Q: What are the target and the starting design?

A: The target is a secretion system C-terminal sorting domain-containing protein from Cytophagales, possibly just one domain of it: MNTYQDSVKHLLNIEVGIKTLENVKVTLYNMFGQAVLSTITNISNGKVTLKVATLSHGTYQAHIQTADRLVVKRVVKQ

The starting design is an 84-residue minibinder: ESIFDKLEKLVKEALKIFGGLKVKFFRSEDSLSVQIGNHVFAFLLSKGKIKMMFPEEEKEFESLEELKKYLEKQIKELEKKLKQ

A model of the two together, with the target as the first chain:
Amino acid sequence: MNTYQDSVKHLLNIEVGIKTLENVKVTLYNMFGQAVLSTITNISNGKVTLKVATLSHGTYQAHIQTADRLVVKRVVKQ
Amino acid sequence: ESIFDKLEKLVKEALKIFGGLKVKFFRSEDSLSVQIGNHVFAFLLSKGKIKMMFPEEEKEFESLEELKKYLEKQIKELEKKLKQ
């Protein structure tokens, strides 16, 4: 599992295989192809942490993007 | 018609050969990912080139036509393997 959650804080952690990188664009899409969250954040300790309190439970696709790399993860909010 | 509109059409045409595959597209301003069942691959526009990314490799293309030729070749190779 490349993701895990802290339900009390509504946090979604996505493991991305890059230990540290600043100013990455992260977008979550629902399964209808609609972007439901978009933010600029950092990769720290190989992961990106997103606040997902406003998202419905279900499956999403995450894009973690820099100028010349794109990491795509399938993630589930429980 | 954008480059990603053309890419979506190209992928859909390529996948008609396999019939019945469920394909989902996820698009941003400069990226497009494609989900087929549990498999995902993606396209990124970077420095005037198209990067196609698989789980363990990536390839760059100078144009949509170059990418089309590559995809047609890969489909022919897959068809050959399925008949063996």
């Amino acid at each position: 599992m490349n993701t895990y959650q802290d339900s009390v804080k509504h946090l979604l952690n996505i493991e991305v295989g890059i230990k540290t990188l600043e100013n990455v664009k992260v977008t979550l899409y629902n399964m209808f192809g609609q972007a439901v969250l978009s933010t600029i954040t950092n990769i720290s300790n190989g992961k990106v942490t997103l606040k997902v309190a406003t998202l419905s439970h279900g499956t999403y696709q995450a894009h973690i993007q820099t100028a010349d790399r794109l990491v795509v993860k399938r993630v589930v909010k429980q | 018609e954008s480059i990603f509109d053309k890419l979506e059409k190209l992928v859909k045409e390529a996948l008609k050969i396999f019939g019945g595959l469920k394909v989902k597209f996820f698009r941003s301003e400069d990226s497009l990912s494609v989900q087929i069942g549990n498999h995902v691959f993606a396209f990124l526009l970077s420095k005037g080139k198209i990067k196609m990314m698989f789980p363990e490799e990536e390839k760059e293309f100078e144009s949509l036509e170059e990418l089309k030729k590559y995809l047609e070749k890969q489909i022919k190779e897959l068809e050959k393997k399925l008949k063996q």

Q: Where is the site?

A: It spans target strand residues Y29, Q61, H63, Q65, T66, R69, L70, V72, K73 and R74, and loop residues N30, M31, G33, A67 and D68. All structures and outcomes here are computed, with no experimental check. Edits always refer to the binder, and the template is the best design so far.

Q: The first step is Q35F/L44S, in strands 2 and 3. What do the old residues touch?

A: That is unknown, since the starting design has no reliable placement on the target. The variant scores below it and is also unplaced, so contacts offer no explanation.

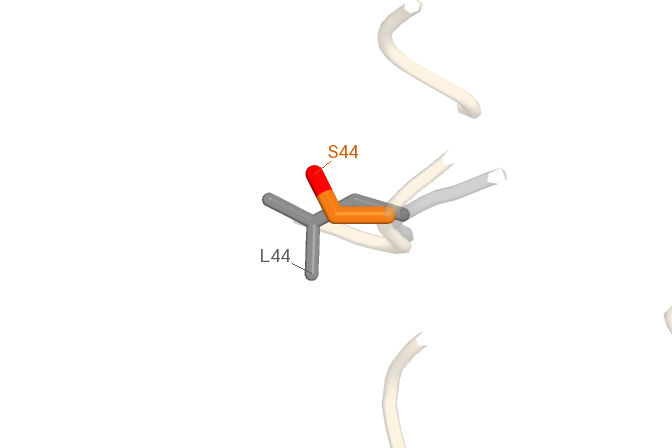
L44S, with the old binder laid onto the new pose and no target residue near enough to draw; close-ups show old side chains in gray, new ones in orange and target residues in blue. Throughout, dashed lines are the polar contacts of just the one model drawn; the description keeps to bonds found in a majority of the models.

Q: What about F26W/F43Y, enlarging aromatic residues in strands 1 and 3?

A: Predicted affinity falls. The larger rings bring no dependable binding mode.

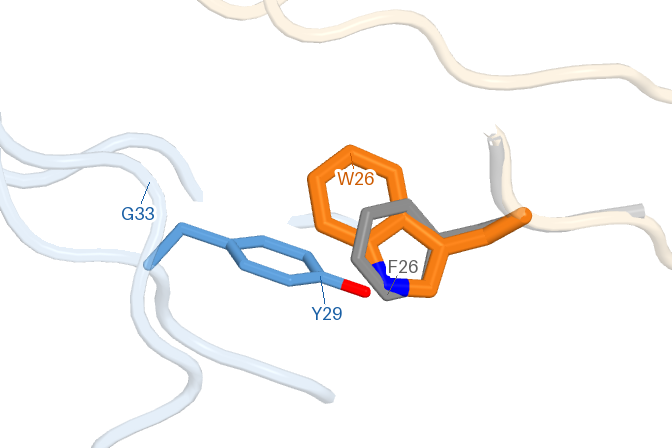
F26W near target Y29 and G33, with the old binder laid onto the new pose.

Q: S31A/A42V removes a hydroxyl from strand 2 and adds bulk to strand 3. How does it fare?

A: It scores below the template, and its position on the target stays uncertain.

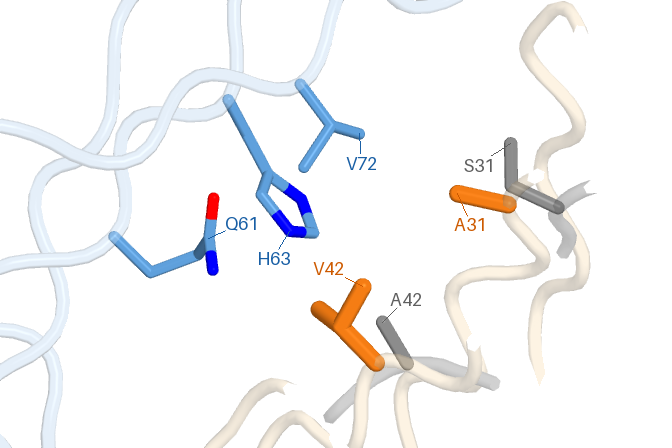
A42V and S31A near target Q61, H63 and V72, with the old binder laid onto the new pose.

Q: And F26W/S31Q/S33T, with larger side chains in strands 1 and 2?

A: The combination is predicted to be damaging. Without a settled pose, no edit can be singled out.

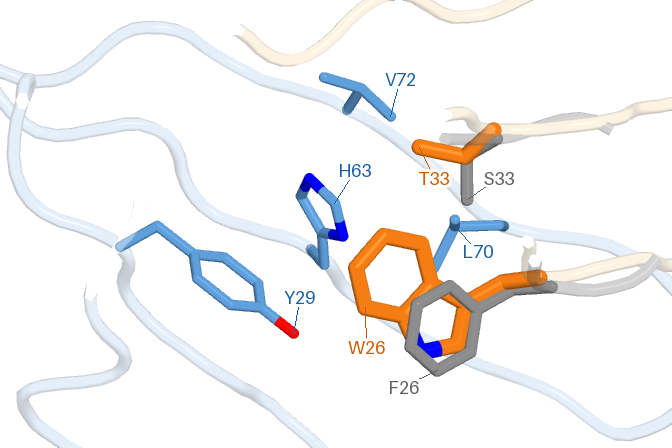
F26W and S33T near target Y29, H63, L70 and V72, with the old binder laid onto the new pose.

Q: S31I/V40Q makes strand 2 more hydrophobic and strand 3 more polar. What follows?

A: Predicted affinity decreases, again with no trustworthy interface to interpret.

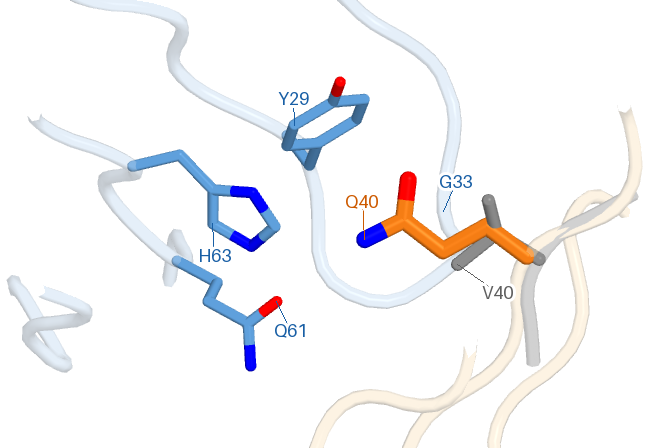
V40Q near target Y29, G33, Q61 and H63, with the old binder laid onto the new pose.

Q: K24Y/F26N/K51M replaces lysines in strands 1 and 4 and a ring in strand 1. What is the result?

A: It scores below the template and remains unplaced. The starting design is still the one to build on.

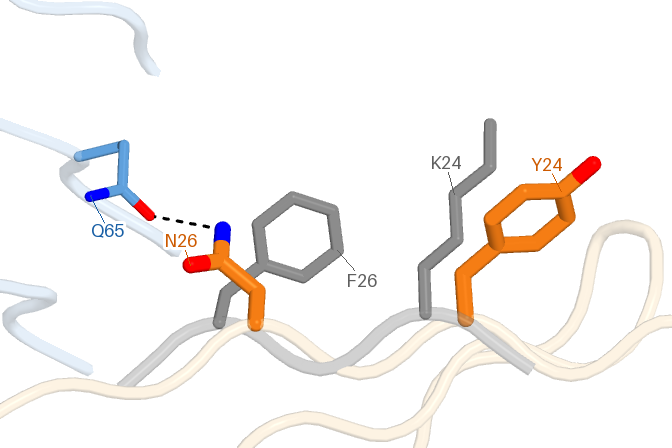
F26N and K24Y near target Q65, with the old binder laid onto the new pose.

Q: Next is K24H/L32F, in strands 1 and 2, where the old contacts are likewise unknown.

A: Predicted affinity rises sharply, a credible pose appears, and this becomes the template. Binder H24 lies against target M31 and hydrogen bonds to its backbone, while binder F32 only grazes target H63. The compact, polar imidazole may anchor that target loop, and F32 may support the binder's own sheet, but their contributions cannot be separated.

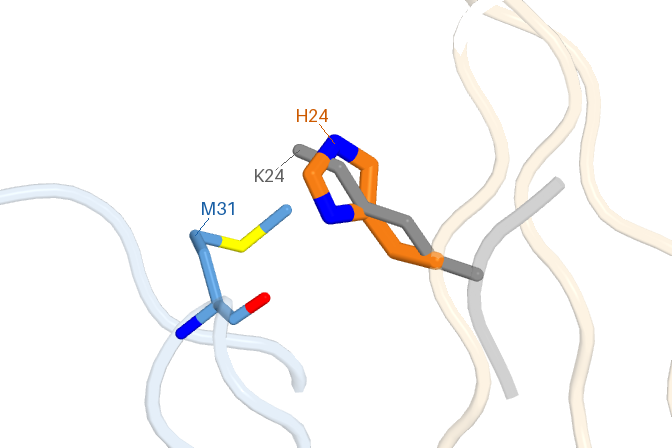
K24H beside target M31.

Q: In strand 1, binder F26 rests against target Y29, M31, G33 and Q61. In strand 5, binder E58 brushes target D68. What does F26L/E58D do?

A: It scores far below the template, and the pose becomes unreliable. Leucine probably cannot cover that patch as a flat ring does, although the shortened acid may contribute too.

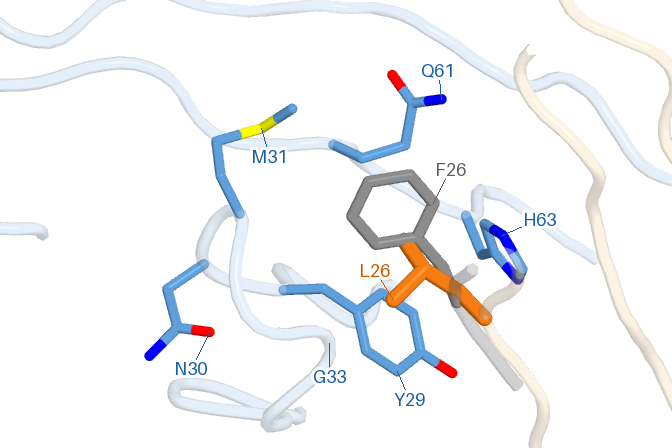
F26L laid onto the earlier pose, with target Y29, N30, M31, G33, Q61 and H63.

Q: Consider I3L/D30N/Q35E. Binder I3, in helix 1, has no lasting target contact. Loop residue D30 forms a salt bridge with target K25 and a hydrogen bond to target Q65. Binder Q35 lightly touches target M31, Q61 and R74.

A: Predicted affinity falls steeply and the placement is lost. Neutral asparagine cannot keep the salt bridge, and glutamate may be uncomfortable beside the target methionine despite the nearby arginine. Either could matter.

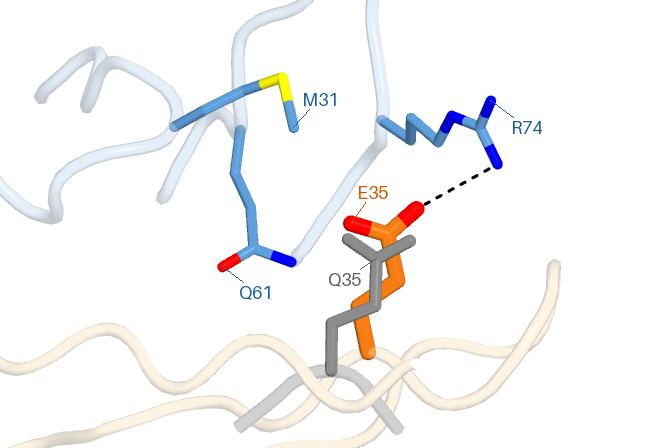
Q35E with target M31, Q61 and R74.

Q: What of F43Y/K51H? Binder F43 just reaches target L70, and binder K51 hydrogen bonds to the backbone of target D68.

A: The pair is predicted to be severely damaging, leaving no convincing pose. Histidine may lack lysine's reach to that backbone. Given its marginal target contact, F43 may mainly serve the binder's core, where a hydroxyl could be unwelcome.

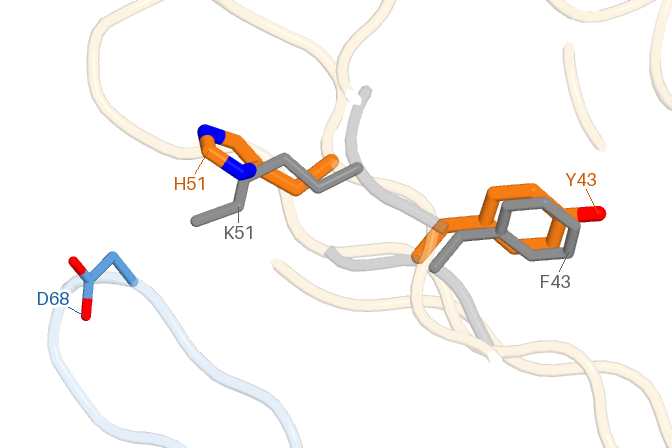
F43Y and K51H with target D68.

Q: S28G/Q35L changes binder loop residue S28, which skims target Y29, and Q35, still in light contact with target M31, Q61 and R74.

A: Predicted affinity increases, and both edits enter the template. The backbone of binder G28 hydrogen bonds to target Y29, replacing a bond from the backbone of binder R27. Binder L35 leans on target R74, and binder S31 now sits against target H63. Glycine may let the loop adjust, while leucine plausibly suits the hydrocarbon stretch of the arginine.

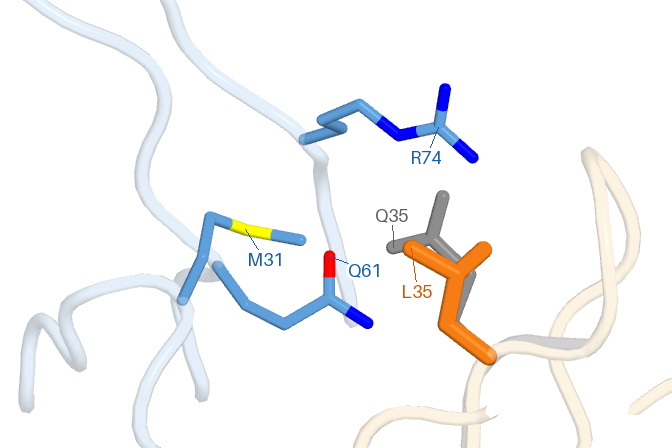
Q35L with target M31, Q61 and R74.

Q: Now F26T/V40I/F43H. Binder F26 covers the patch around target Y29 and M31, binder V40 contacts target V72, and binder F43 grazes target L70.

A: This scores far below the template and cannot be placed with confidence. Replacing hydrophobic rings with more polar residues seems a likelier cause than the modest edit at position 40.

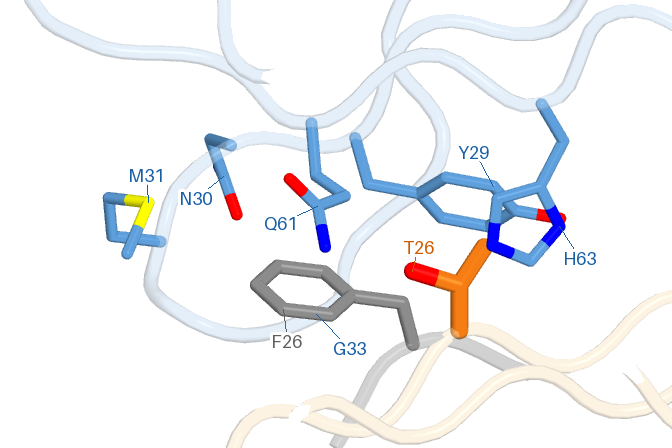
F26T laid onto the earlier pose, with target Y29, N30, M31, G33, Q61 and H63.

Q: In K12R/F25Y, binder K12 in helix 1 makes no consistent target contact, and binder F25 in strand 1 only brushes target G33. What happens?

A: The pair is predicted to be advantageous and is carried forward. R12 remains off the interface, and Y25 still just brushes target G33. Elsewhere, binder M53 gains contact with target R69, while binder A42 loosens against target V72. These contacts do not clearly explain the gain.

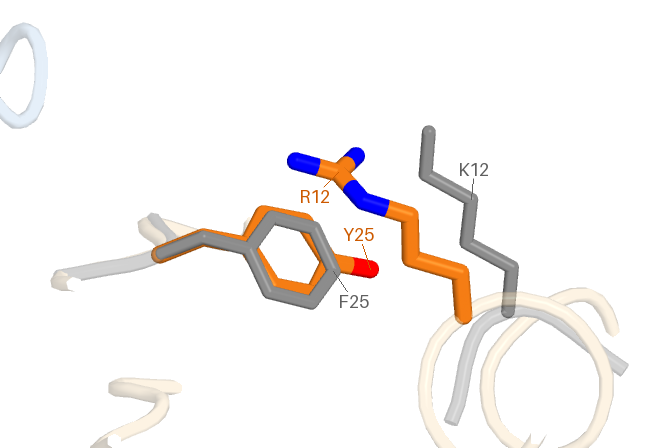
F25Y and K12R, with no target residue near enough to draw.

Q: How about R27M/S46Y? Binder R27 makes glancing contact with target Y29, and binder S46, in strand 3, hydrogen bonds to the backbone of target A67.

A: Predicted affinity decreases, so the template stands. M27 keeps the glancing contact, and Y46 lies against target A67 and D68 without the hydrogen bond. This loop may prefer a small polar partner to a large ring, though losing the arginine could also count.

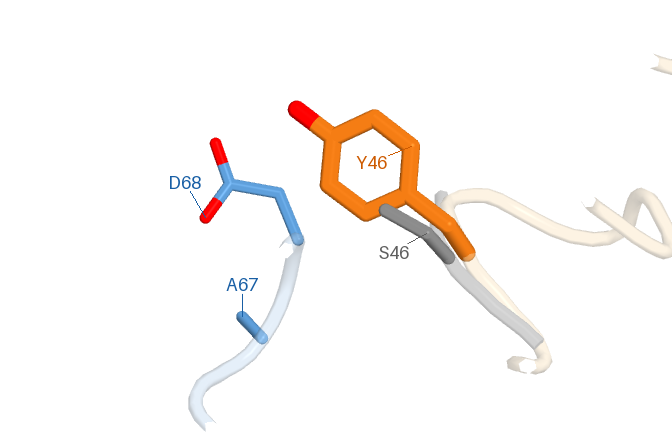
S46Y with target A67 and D68.

Q: Take S33G/A42R/F43L. Binder S33 hydrogen bonds to target H63 and nestles against it and V72. Binder A42 lightly touches target L70 and V72, and F43 grazes L70.

A: Predicted affinity falls a long way, and the pose is no longer dependable. Glycine removes the bonding hydroxyl and may weaken the strand, arginine puts a bulky charge near hydrophobic residues, and the ring at 43 is gone. Any of these could be responsible.

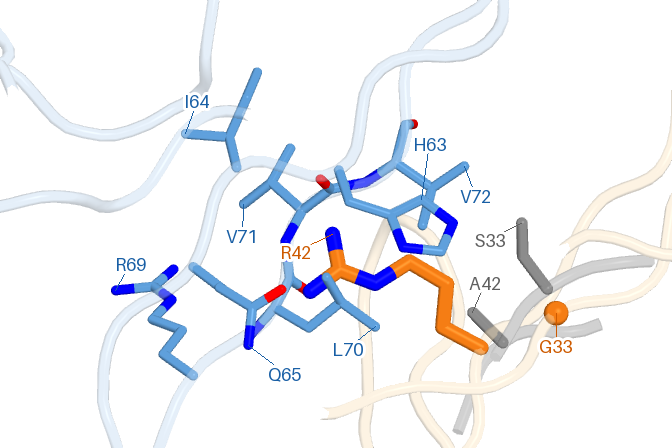
A42R and S33G laid onto the earlier pose, with target H63, I64, Q65, R69, L70, V71 and V72.

Q: And E29P/S31T/V40I? Binder loop residue E29 has no persistent target contact. Binder S31 hydrogen bonds to target H63 and Q65 and sits against H63 and L70. Binder V40 contacts target V72.

A: It scores above the template and replaces it. T31 keeps the bond to target H63 and fits against H63, Q65 and L70, giving up the bond to Q65. I40 reaches target K73 as well as V72, while P29 stays clear of the target.

Binder S33 adds a hydrogen bond to target Q61, L35 settles against target M31, and A42 regains target V72, though M53 loses target R69. The extra methyl groups probably tighten the fit, and proline may stiffen the loop. V40I's presence here suggests that the earlier loss with F26T/V40I/F43H came from the other edits.

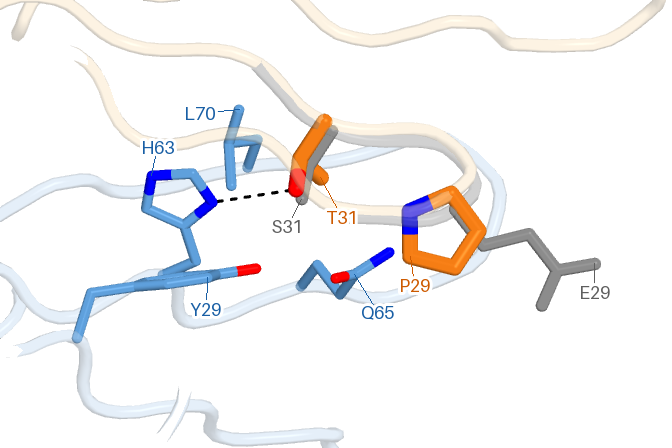
S31T and E29P with target Y29, H63, Q65 and L70.

Q: Which design comes out best overall?

A: The one carrying K12R/K24H/F25Y/S28G/E29P/S31T/L32F/Q35L/V40I. It scores far above the start and has a confidently predicted interface: ESIFDKLEKLVREALKIFGGLKVHYFRGPDTFSVLIGNHIFAFLLSKGKIKMMFPEEEKEFESLEELKKYLEKQIKELEKKLKQ

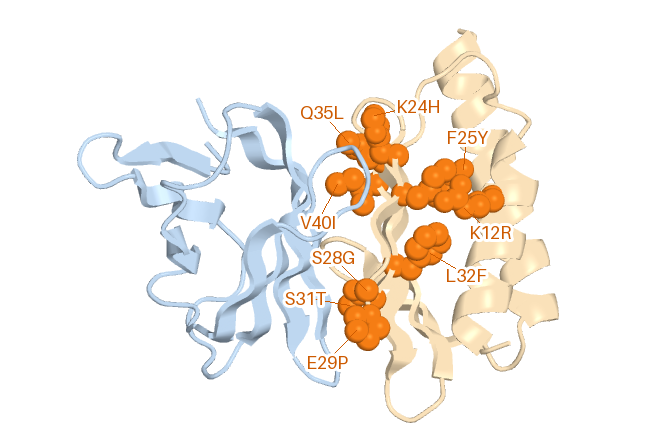
The final complex, with the target in pale blue, the binder in pale orange and side chains that differ from the start as orange spheres.

Q: What does this target want from a binder?

A: The predictions favor a sheet with small hydroxyl-bearing residues amid hydrophobic ones. Binder T31 and S33 hydrogen bond to target H63, with S33 also bonding to target Q61. Binder H24 holds the backbone of target M31, and the ring of F26 covers target Y29, M31 and Q61.

Hydrophobic binder residues meet both nonpolar side chains and the stems of charged ones: L35 on target M31 and R74, I40 on V72 and K73, a small A42 on V72, L44 on D68, R69 and L70, and M53 on L70. Polar binder residues supply further hydrogen bonds: D30 to target Q65, N38 to R74, and S46 and K51 to the backbones of A67 and D68.

The predictions argue against replacing binder F26 or F43, neutralizing D30, removing the hydroxyl at 33, shortening K51, placing a charge at 35 or 42, or adding bulk at 46. Since every step combines edits, each of these cautions is an inference from the group it appears in.